Designing a minibinder against a YbjN domain-containing protein

The surface that this minibinder covers on its target, a YbjN domain-containing protein from Rhodobacterales, is made mostly of strands, with a few adjoining loops. It presents a mix of aromatic, aliphatic, polar and charged side chains, and the 65-residue binder lays its first two helices across them.

Target sequence: MKLGTLFATAALAMGLGAGAHAQQLLASDPQTFVDFFAAEGYRPELREDTVGDPMVMFRHEGKTEYLLFYDCTDNADCLSVQFFTIFPMEEGVPLDVLNDWNSGILKRFTRAYTYDDGKARLDMDIATSRDGISTRDFGVLMKLWLMRKDEFQESIGF

Starting binder: SENMSPEDKRHIGVIRDFAAELLEKLKAGTITEDELDDLEFRAQILPEDDPLRIEALRLVAEHRQ

Backbone model:
């Protein structure tokens, strides 16, 4: 009886995790995004938004984050996703502050907007096609989103 | 008023639906401190005359007494 053979067999069996994660996140399969957020520790929930399109909610630093699904056909087979947040400002952000944000070379990848009632919105649109986006690329964009959210909050004085 | 885009209405609607869910947790006594803070944040995004906003902010203030 070779103890090393048994350990080698067990070690080879531990390779069962080699295909554990989806390689692509698909807007046509929102569960792939749910699985990504869960693997990252965010406690995601799959929901529907107010028009019946898929939406993923997750928690970050005690607040709820939203990932909306866009470019859908009959509320399914979506092709893009969007992060967004709204800040409940009492007065609108001056347009030159918004223009500086939106034109800033170091602030790429987001769009900022002020509502008529003075609230401020930030969003990031991510187009994927039907081929999806890698977990690595989406992970980079998610971290960028969270950083841009903090930067925008500071720049508008919230 | 009526100048909100369809996208704006979708965003506000998503926030309102979740705020309503958190408010029910507050009334049931199952809300966490993080969820209470989140409810306050979300309610402040809603229009000032929204009954949900008014009730949520009142109950949050009472809870923190």
């Amino acid at each position: 009886m070779k103890l090393g053979t048994l350990f080698a067999t067990a070690a080879l069996a531990m390779g069962l995790g080699a295909g554990a994660h989806a390689q692509q996140l698909l807007a046509s399969d929102p569960q792939t995004f749910v699985d990504f957020f869960a693997a990252e520790g965010y406690r995601p929930e799959l929901r529907e938004d107010t028009v019946g399109d898929p939406m993923v909610m997750f928690r970050h630093e005690g607040k709820t984050e939203y990932l909306l699904f866009y470019d859908c056909t009959d509320n399914a087979d979506c092709l893009s996703v969007q992060f967004f947040t709204i800040f409940p400002m009492e007065e609108g952000v001056p347009l030159d502050v918004l223009n500086d944000w939106n034109s800033g070379i170091l602030k790429r990848f987001t769009r900022a907007y002020t509502y008529d009632d003075g609230k401020a919105r930030l969003d990031m649109d991510i187009a994927t096609s039907r081929d999806g986006i890698s977990t690595r690329d989406f992970g980079v964009l998610m971290k960028l989103w969270l950083m841009r959210k903090d930067e925008f909050q500071e720049s508008i004085g919230f | 008023s009526e100048n909100m885009s369809p996208e704006d209405k979708r965003h506000i609607g998503v926030i309102r639906d979740f705020a309503a869910e958190l408010l029910e947790k507050l009334k049931a006594g199952t809300i966490t401190e993080d969820e209470l803070d989140d409810l306050e944040f979300r309610a402040q995004i809603l229009p000032e005359d929204d009954p949900l906003r008014i009730e949520a902010l009142r109950l949050v203030a009472e809870h923190r007494q």

The structures and binding effects described here are a prediction model's plausible guesses, and none is measured. Each design is made from the running best, initially the starting binder, and compared with it. Every binder residue discussed is numbered 45 or lower, and every target residue 47 or higher.

The first design makes the replacement I15→A in helix 1, where isoleucine rests against the target's Y66, F84 and I86. Predicted affinity falls sharply. Alanine only grazes Y66 and reaches neither of the others, so it probably leaves this hydrophobic patch poorly covered.

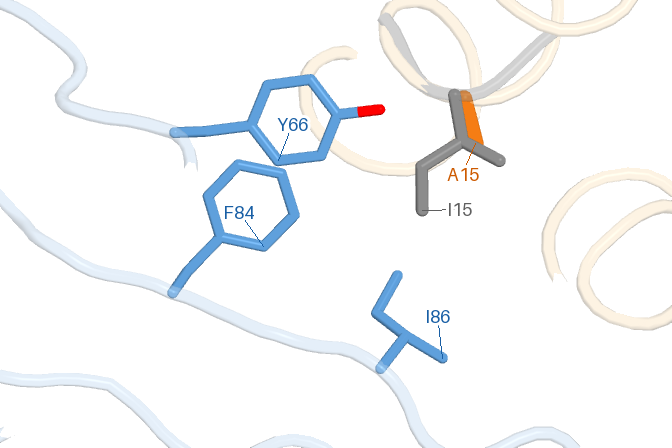
I15→A beside target Y66, F84 and I86, with the old side chain in gray, the new one in orange and target residues in blue. The close-ups each come from a single predicted structure, whose polar contacts are dashed; the text counts only contacts that most of the models share.

In N3→H + Q44→Y, the loop residue N3 starts out hydrogen bonded to target D116, and Q44 in helix 2 lies against P88. The pair is predicted to be harmless but no help, and is not kept. Histidine hardly reaches D116, while tyrosine maintains the P88 contact, which suggests that the loop's hydrogen bond is dispensable.

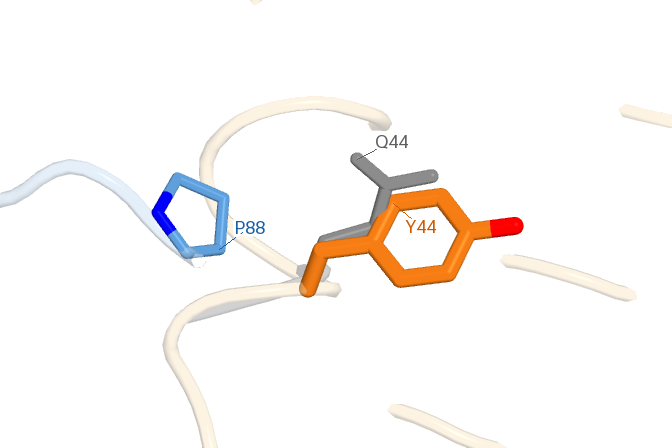
Q44→Y beside target P88.

H11→L + E21→Q alters two polar residues of helix 1. H11 hydrogen bonds to target Q82 and touches F84 and R121, and E21 forms a salt bridge with R47. The design is inferior by the score. Leucine meets L68 and F84, but Q82 loses its bonds to both position 11 and binder E7, and Q21 holds R47 by a hydrogen bond alone. Either loss of polar pairing could be responsible.

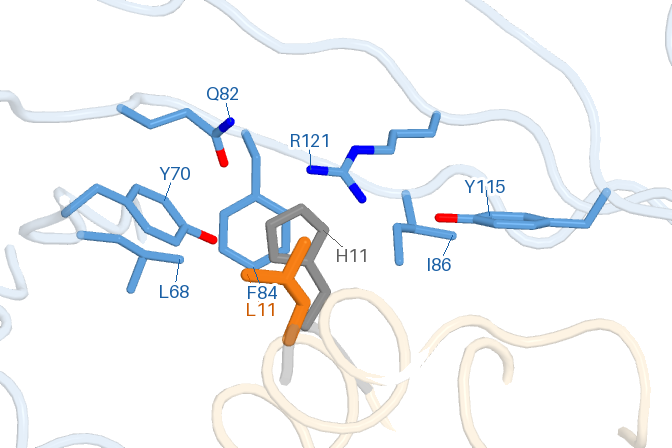
H11→L among target L68, Q82, F84 and R121.

D8→E + Q44→N lengthens one side chain and shortens another. D8 lies on target Y115 and pairs with R121, while Q44 touches P88. Predicted affinity rises, and this becomes the running best. E8 still touches Y115 and N44 still touches P88, but R121 loses its contacts with binder positions 7, 8 and 11, and E8 sits near the like charge of D117. These contacts do not explain the gain, and neither replacement can be credited alone.

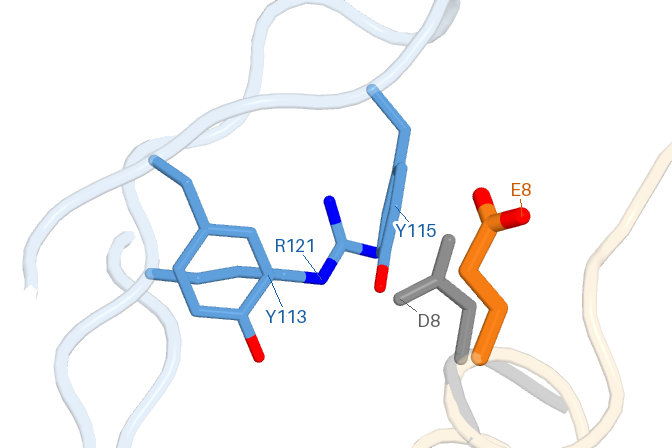
D8→E near target Y113, Y115 and R121.

With E8 and N44 carried forward, the next design is H11→Q + D17→V. H11 now contacts target Q82 and F84, and D17 just brushes T50. The combination is predicted to be very harmful. Glutamine keeps both of histidine's partners and adds hydrogen bonds to Y113 and D123, while valine makes no lasting contact. The cause is unclear, but extra hydrogen bonds evidently do not guarantee a better design.

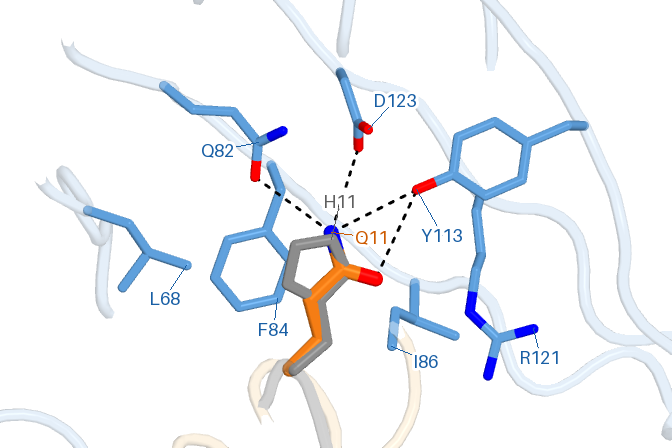
H11→Q among target Q82, F84, Y113 and D123.

I15→V + E35→V trims the isoleucine that covers target Y66, F84 and I86, and removes a helix 2 acid that scarcely reaches R59. The result is far inferior by the score. V15 retains only F84, and V35 has no steady partner. Reduced coverage of the patch would fit the alanine result, although position 35 may share the blame.

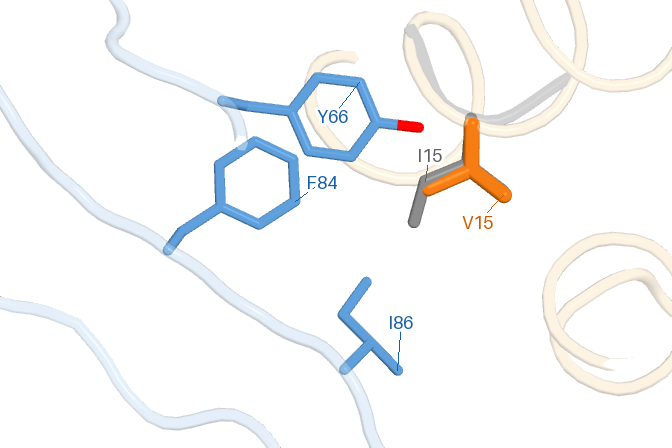
I15→V facing target Y66, F84 and I86.

D38→E extends a helix 2 residue that forms a salt bridge with target R59 and hydrogen bonds to both the side chain and the backbone of T64. Predicted affinity is about unchanged, so D38 stays. Glutamate makes the same bonds, though binder D34 loses touch with G62. The site seems to accept a carboxylate at either length.

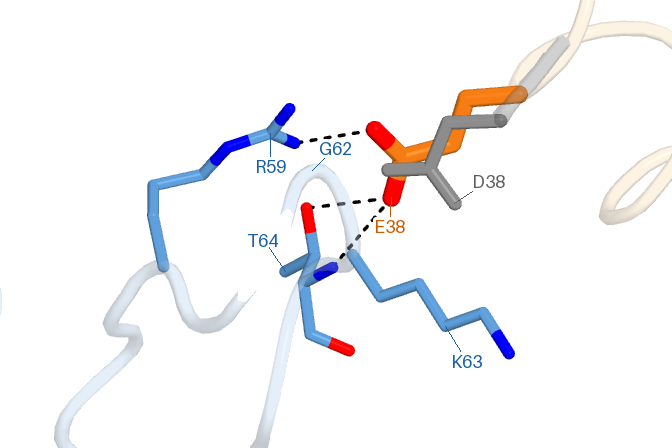
D38→E alongside target R59, G62, K63 and T64.

V14→W + F18→L changes two residues a turn apart on helix 1. V14 sits against target D49, M55 and Y66, and F18 against M57 and T64. Predicted affinity falls steeply. The binder can no longer be placed reliably on the target, so there are no new contacts to read. Tryptophan may be too bulky for the valine's space, but its effect cannot be separated from that of leucine.

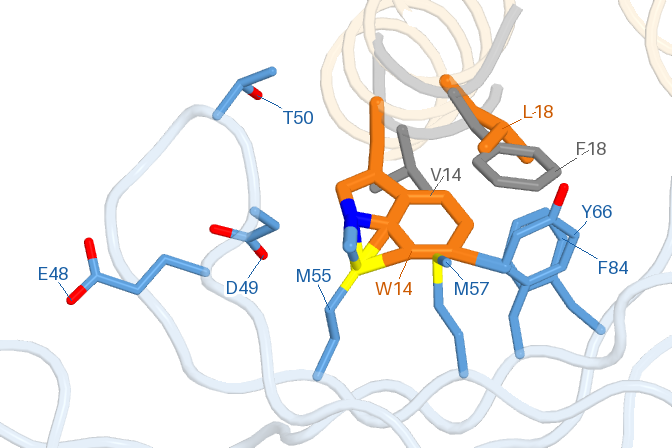
V14→W + F18→L with target D49, M55, M57 and Y66.

E8→D + F41→Q returns position 8, which lies on target Y115, to aspartate and replaces a helix 2 ring that touches F87, P88 and F158. This is predicted to be strongly harmful. Contacts with R121 return, while Q41 hydrogen bonds to K63 and keeps P88 but leaves both phenylalanines. Lost aromatic packing is a likely cost, though undoing E8 may also contribute.

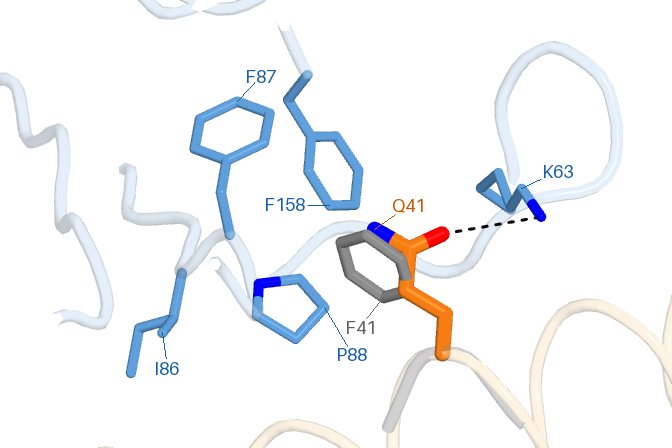
F41→Q near target K63, F87, P88 and F158.

I15→M puts a longer, unbranched side chain in place of the isoleucine on target Y66, F84 and I86. By the score, it is much inferior to the running best. Methionine touches all three and T85 as well, so lost coverage is not the explanation. Perhaps the patch prefers the shape of isoleucine, which also has less flexibility to give up on binding.

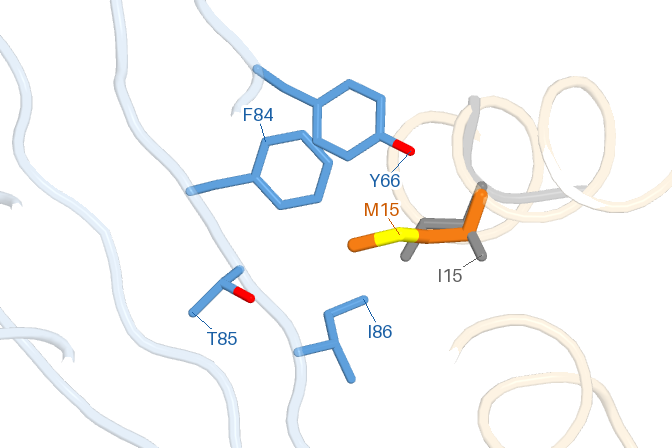
I15→M against target Y66, F84, T85 and I86.

I45→E introduces a charge where helix 2 leans on target I86 and P88. A large fall in predicted affinity follows. Glutamate touches the same two residues, and binder F41 loses its contact with F87. A carboxylate probably sheds water here without finding a polar partner to repay the cost.

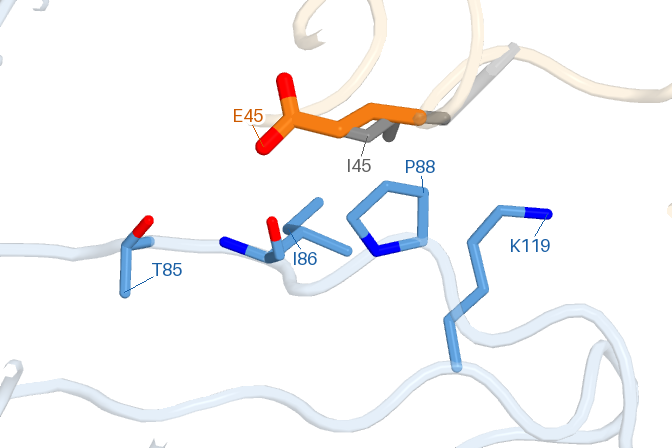
I45→E near target I86, P88 and K119.

H11→V replaces only the histidine that bonds to target Q82 and rests on F84. It is predicted to be harmful. Valine keeps F84, but Q82 again loses its hydrogen bonds to positions 7 and 11. As a single replacement, this suggests that hydrophobic contact alone cannot do the work of histidine.

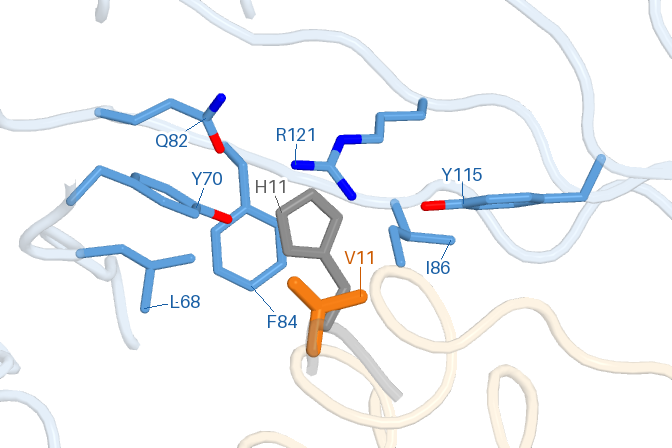
H11→V among target Y70, Q82, F84 and R121.

F18→N exchanges the ring lying on target M57 and T64 for a small amide. The replacement is predicted to be helpful, and N18 joins E8 and N44 in the running best. Asparagine gives up M57 but nestles against T64 and Y66 and hydrogen bonds to both. Elsewhere, binder E7 regains its salt bridge with R121, and I45 reaches K119. T64 and Y66 both carry hydroxyl groups, so an amide probably suits them better than a nonpolar ring does.

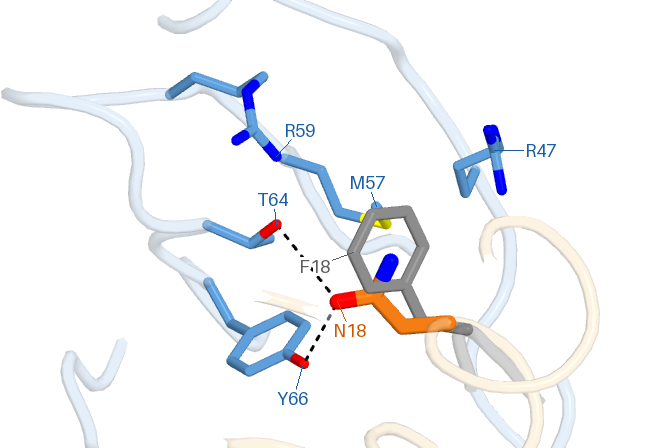
F18→N beside target M57, T64 and Y66.

In E7→D + I15→F, the outgoing glutamate hydrogen bonds to target Y70 and Q82 and forms salt bridges with R111 and R121, while the isoleucine covers Y66, F84 and I86. Predicted affinity falls. D7 keeps only Y70 and R121, and F15 touches the same residues as isoleucine. Either the shorter reach of the acid or the different shape of the ring could account for this.

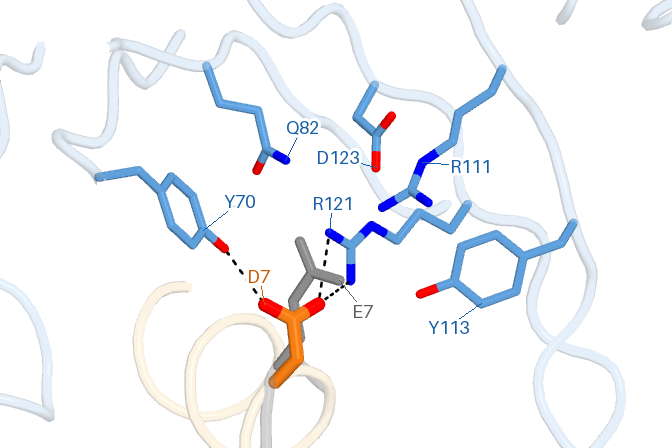
E7→D among target Y70, Q82, R111 and R121.

N18→Y + D38→E changes two residues that hydrogen bond to target T64, with N18 also bonding to Y66 and D38 pairing with R59. The design proves far inferior by the score. Tyrosine lies on M57 and T64, as phenylalanine did, without the hydrogen bonds of asparagine. E38 preserves the acid's bonds and was harmless alone in an earlier background, so position 18 is the likelier cause.

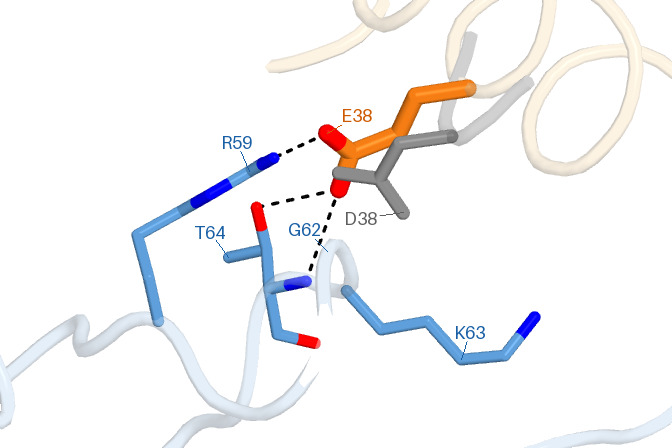
D38→E next to target R59, K63 and T64.

E7→D now comes alone, shortening the acid that reaches target Y70, Q82, R111 and R121. Predicted affinity holds about level, and E7 is retained. Aspartate again lets go of Q82 and R111, while binder H11 gains contacts with L68 and Y70 that may compensate. This points to I15→F as the probable liability in the earlier pair.

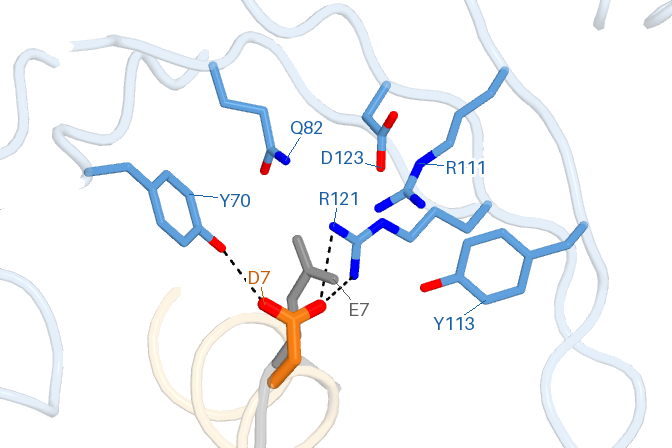
E7→D with target Y70, Q82, R111 and R121.

H11→Q + D38→E revisits the histidine on target Q82 and F84 and the aspartate beside R59, K63 and T64. Together they are predicted to be harmful. Q11 stays on F84 and hydrogen bonds to Q82, R121 and D123, and E38 keeps all its partners. Given the earlier tolerance for E38, glutamine is the main suspect, perhaps because it lacks the compact, flat ring of histidine.

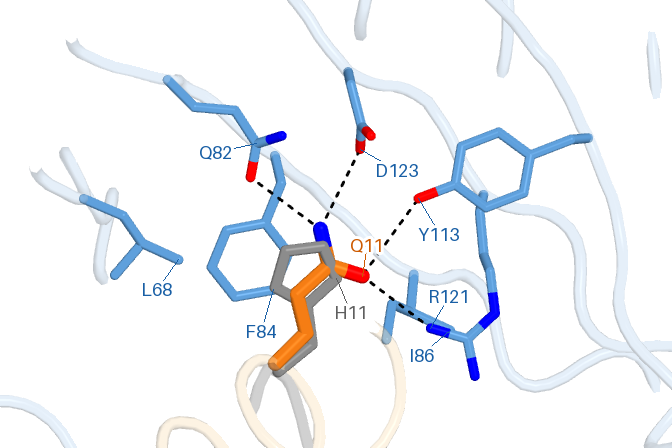
H11→Q among target Q82, F84, R121 and D123.

E8→L + H11→F makes two helix 1 positions hydrophobic. E8 rests on target Y115 near D117, and H11 contacts Q82 and F84. Predicted affinity falls a long way. Leucine keeps Y115, and phenylalanine spreads over L68, Y70, F84 and R121, but its ring offers Q82 no hydrogen bond, and binder E7 loses Q82 and R111. The added packing apparently cannot replace this polar network, although leucine may contribute to the loss.

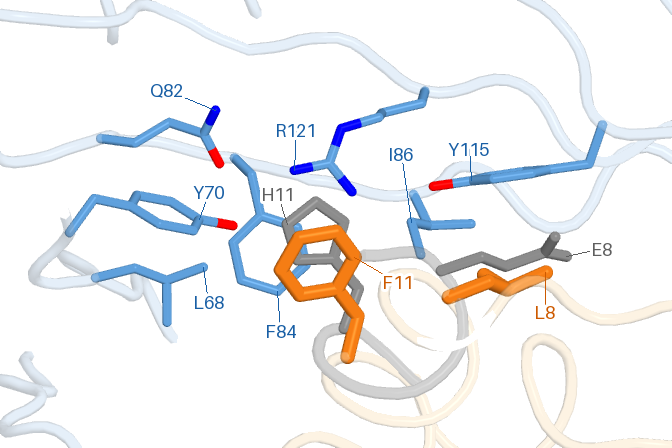
E8→L + H11→F with target L68, Y70, Q82, F84, Y115 and R121.

R42→M replaces a helix 2 arginine that hydrogen bonds to the backbone of target T64 and lies along Y66. It is predicted to be harmless, with no gain, so the running best stands. Methionine makes only glancing contact with Y66, which suggests that the arginine's contacts add little on balance.

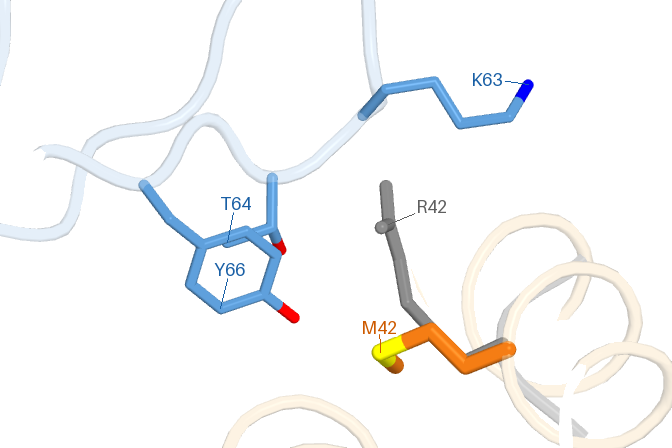
R42→M near target K63, T64 and Y66.

The best design overall carries D8→E + F18→N + Q44→N. It is far superior to the starting binder by the score, and its interface is predicted with confidence.

Final binder: SENMSPEEKRHIGVIRDNAAELLEKLKAGTITEDELDDLEFRANILPEDDPLRIEALRLVAEHRQ

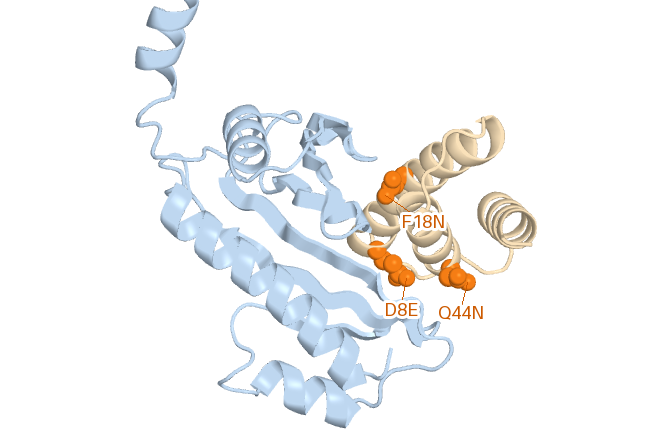
The whole final complex, with the target in pale blue, the binder in pale orange and the side chains that differ from the start as orange spheres.

The predictions favor a binder that meets this target's nonpolar patches with side chains of suitable shape. Position 15 prefers isoleucine on target Y66, F84 and I86 over the smaller, more flexible or aromatic alternatives tried. I45 belongs against I86 and P88, where an acid is best avoided. V14 and the aromatic F41 also look worth keeping, though the evidence for them comes from paired replacements.

At the polar sites, the predictions favor histidine at 11, bonding to target Q82 while resting on F84, and a small amide at 18 for T64 and Y66. Hydrophobic residues or glutamine at 11 and aromatic rings at 18 are disfavored. Either acid serves at 7 and 38, opposite target arginines, E8 and N44 are favored as a pair, and positions 3 and 42 appear tolerant. Throughout, predicted affinity seems to depend more on how well a side chain suits its site than on how many contacts it makes.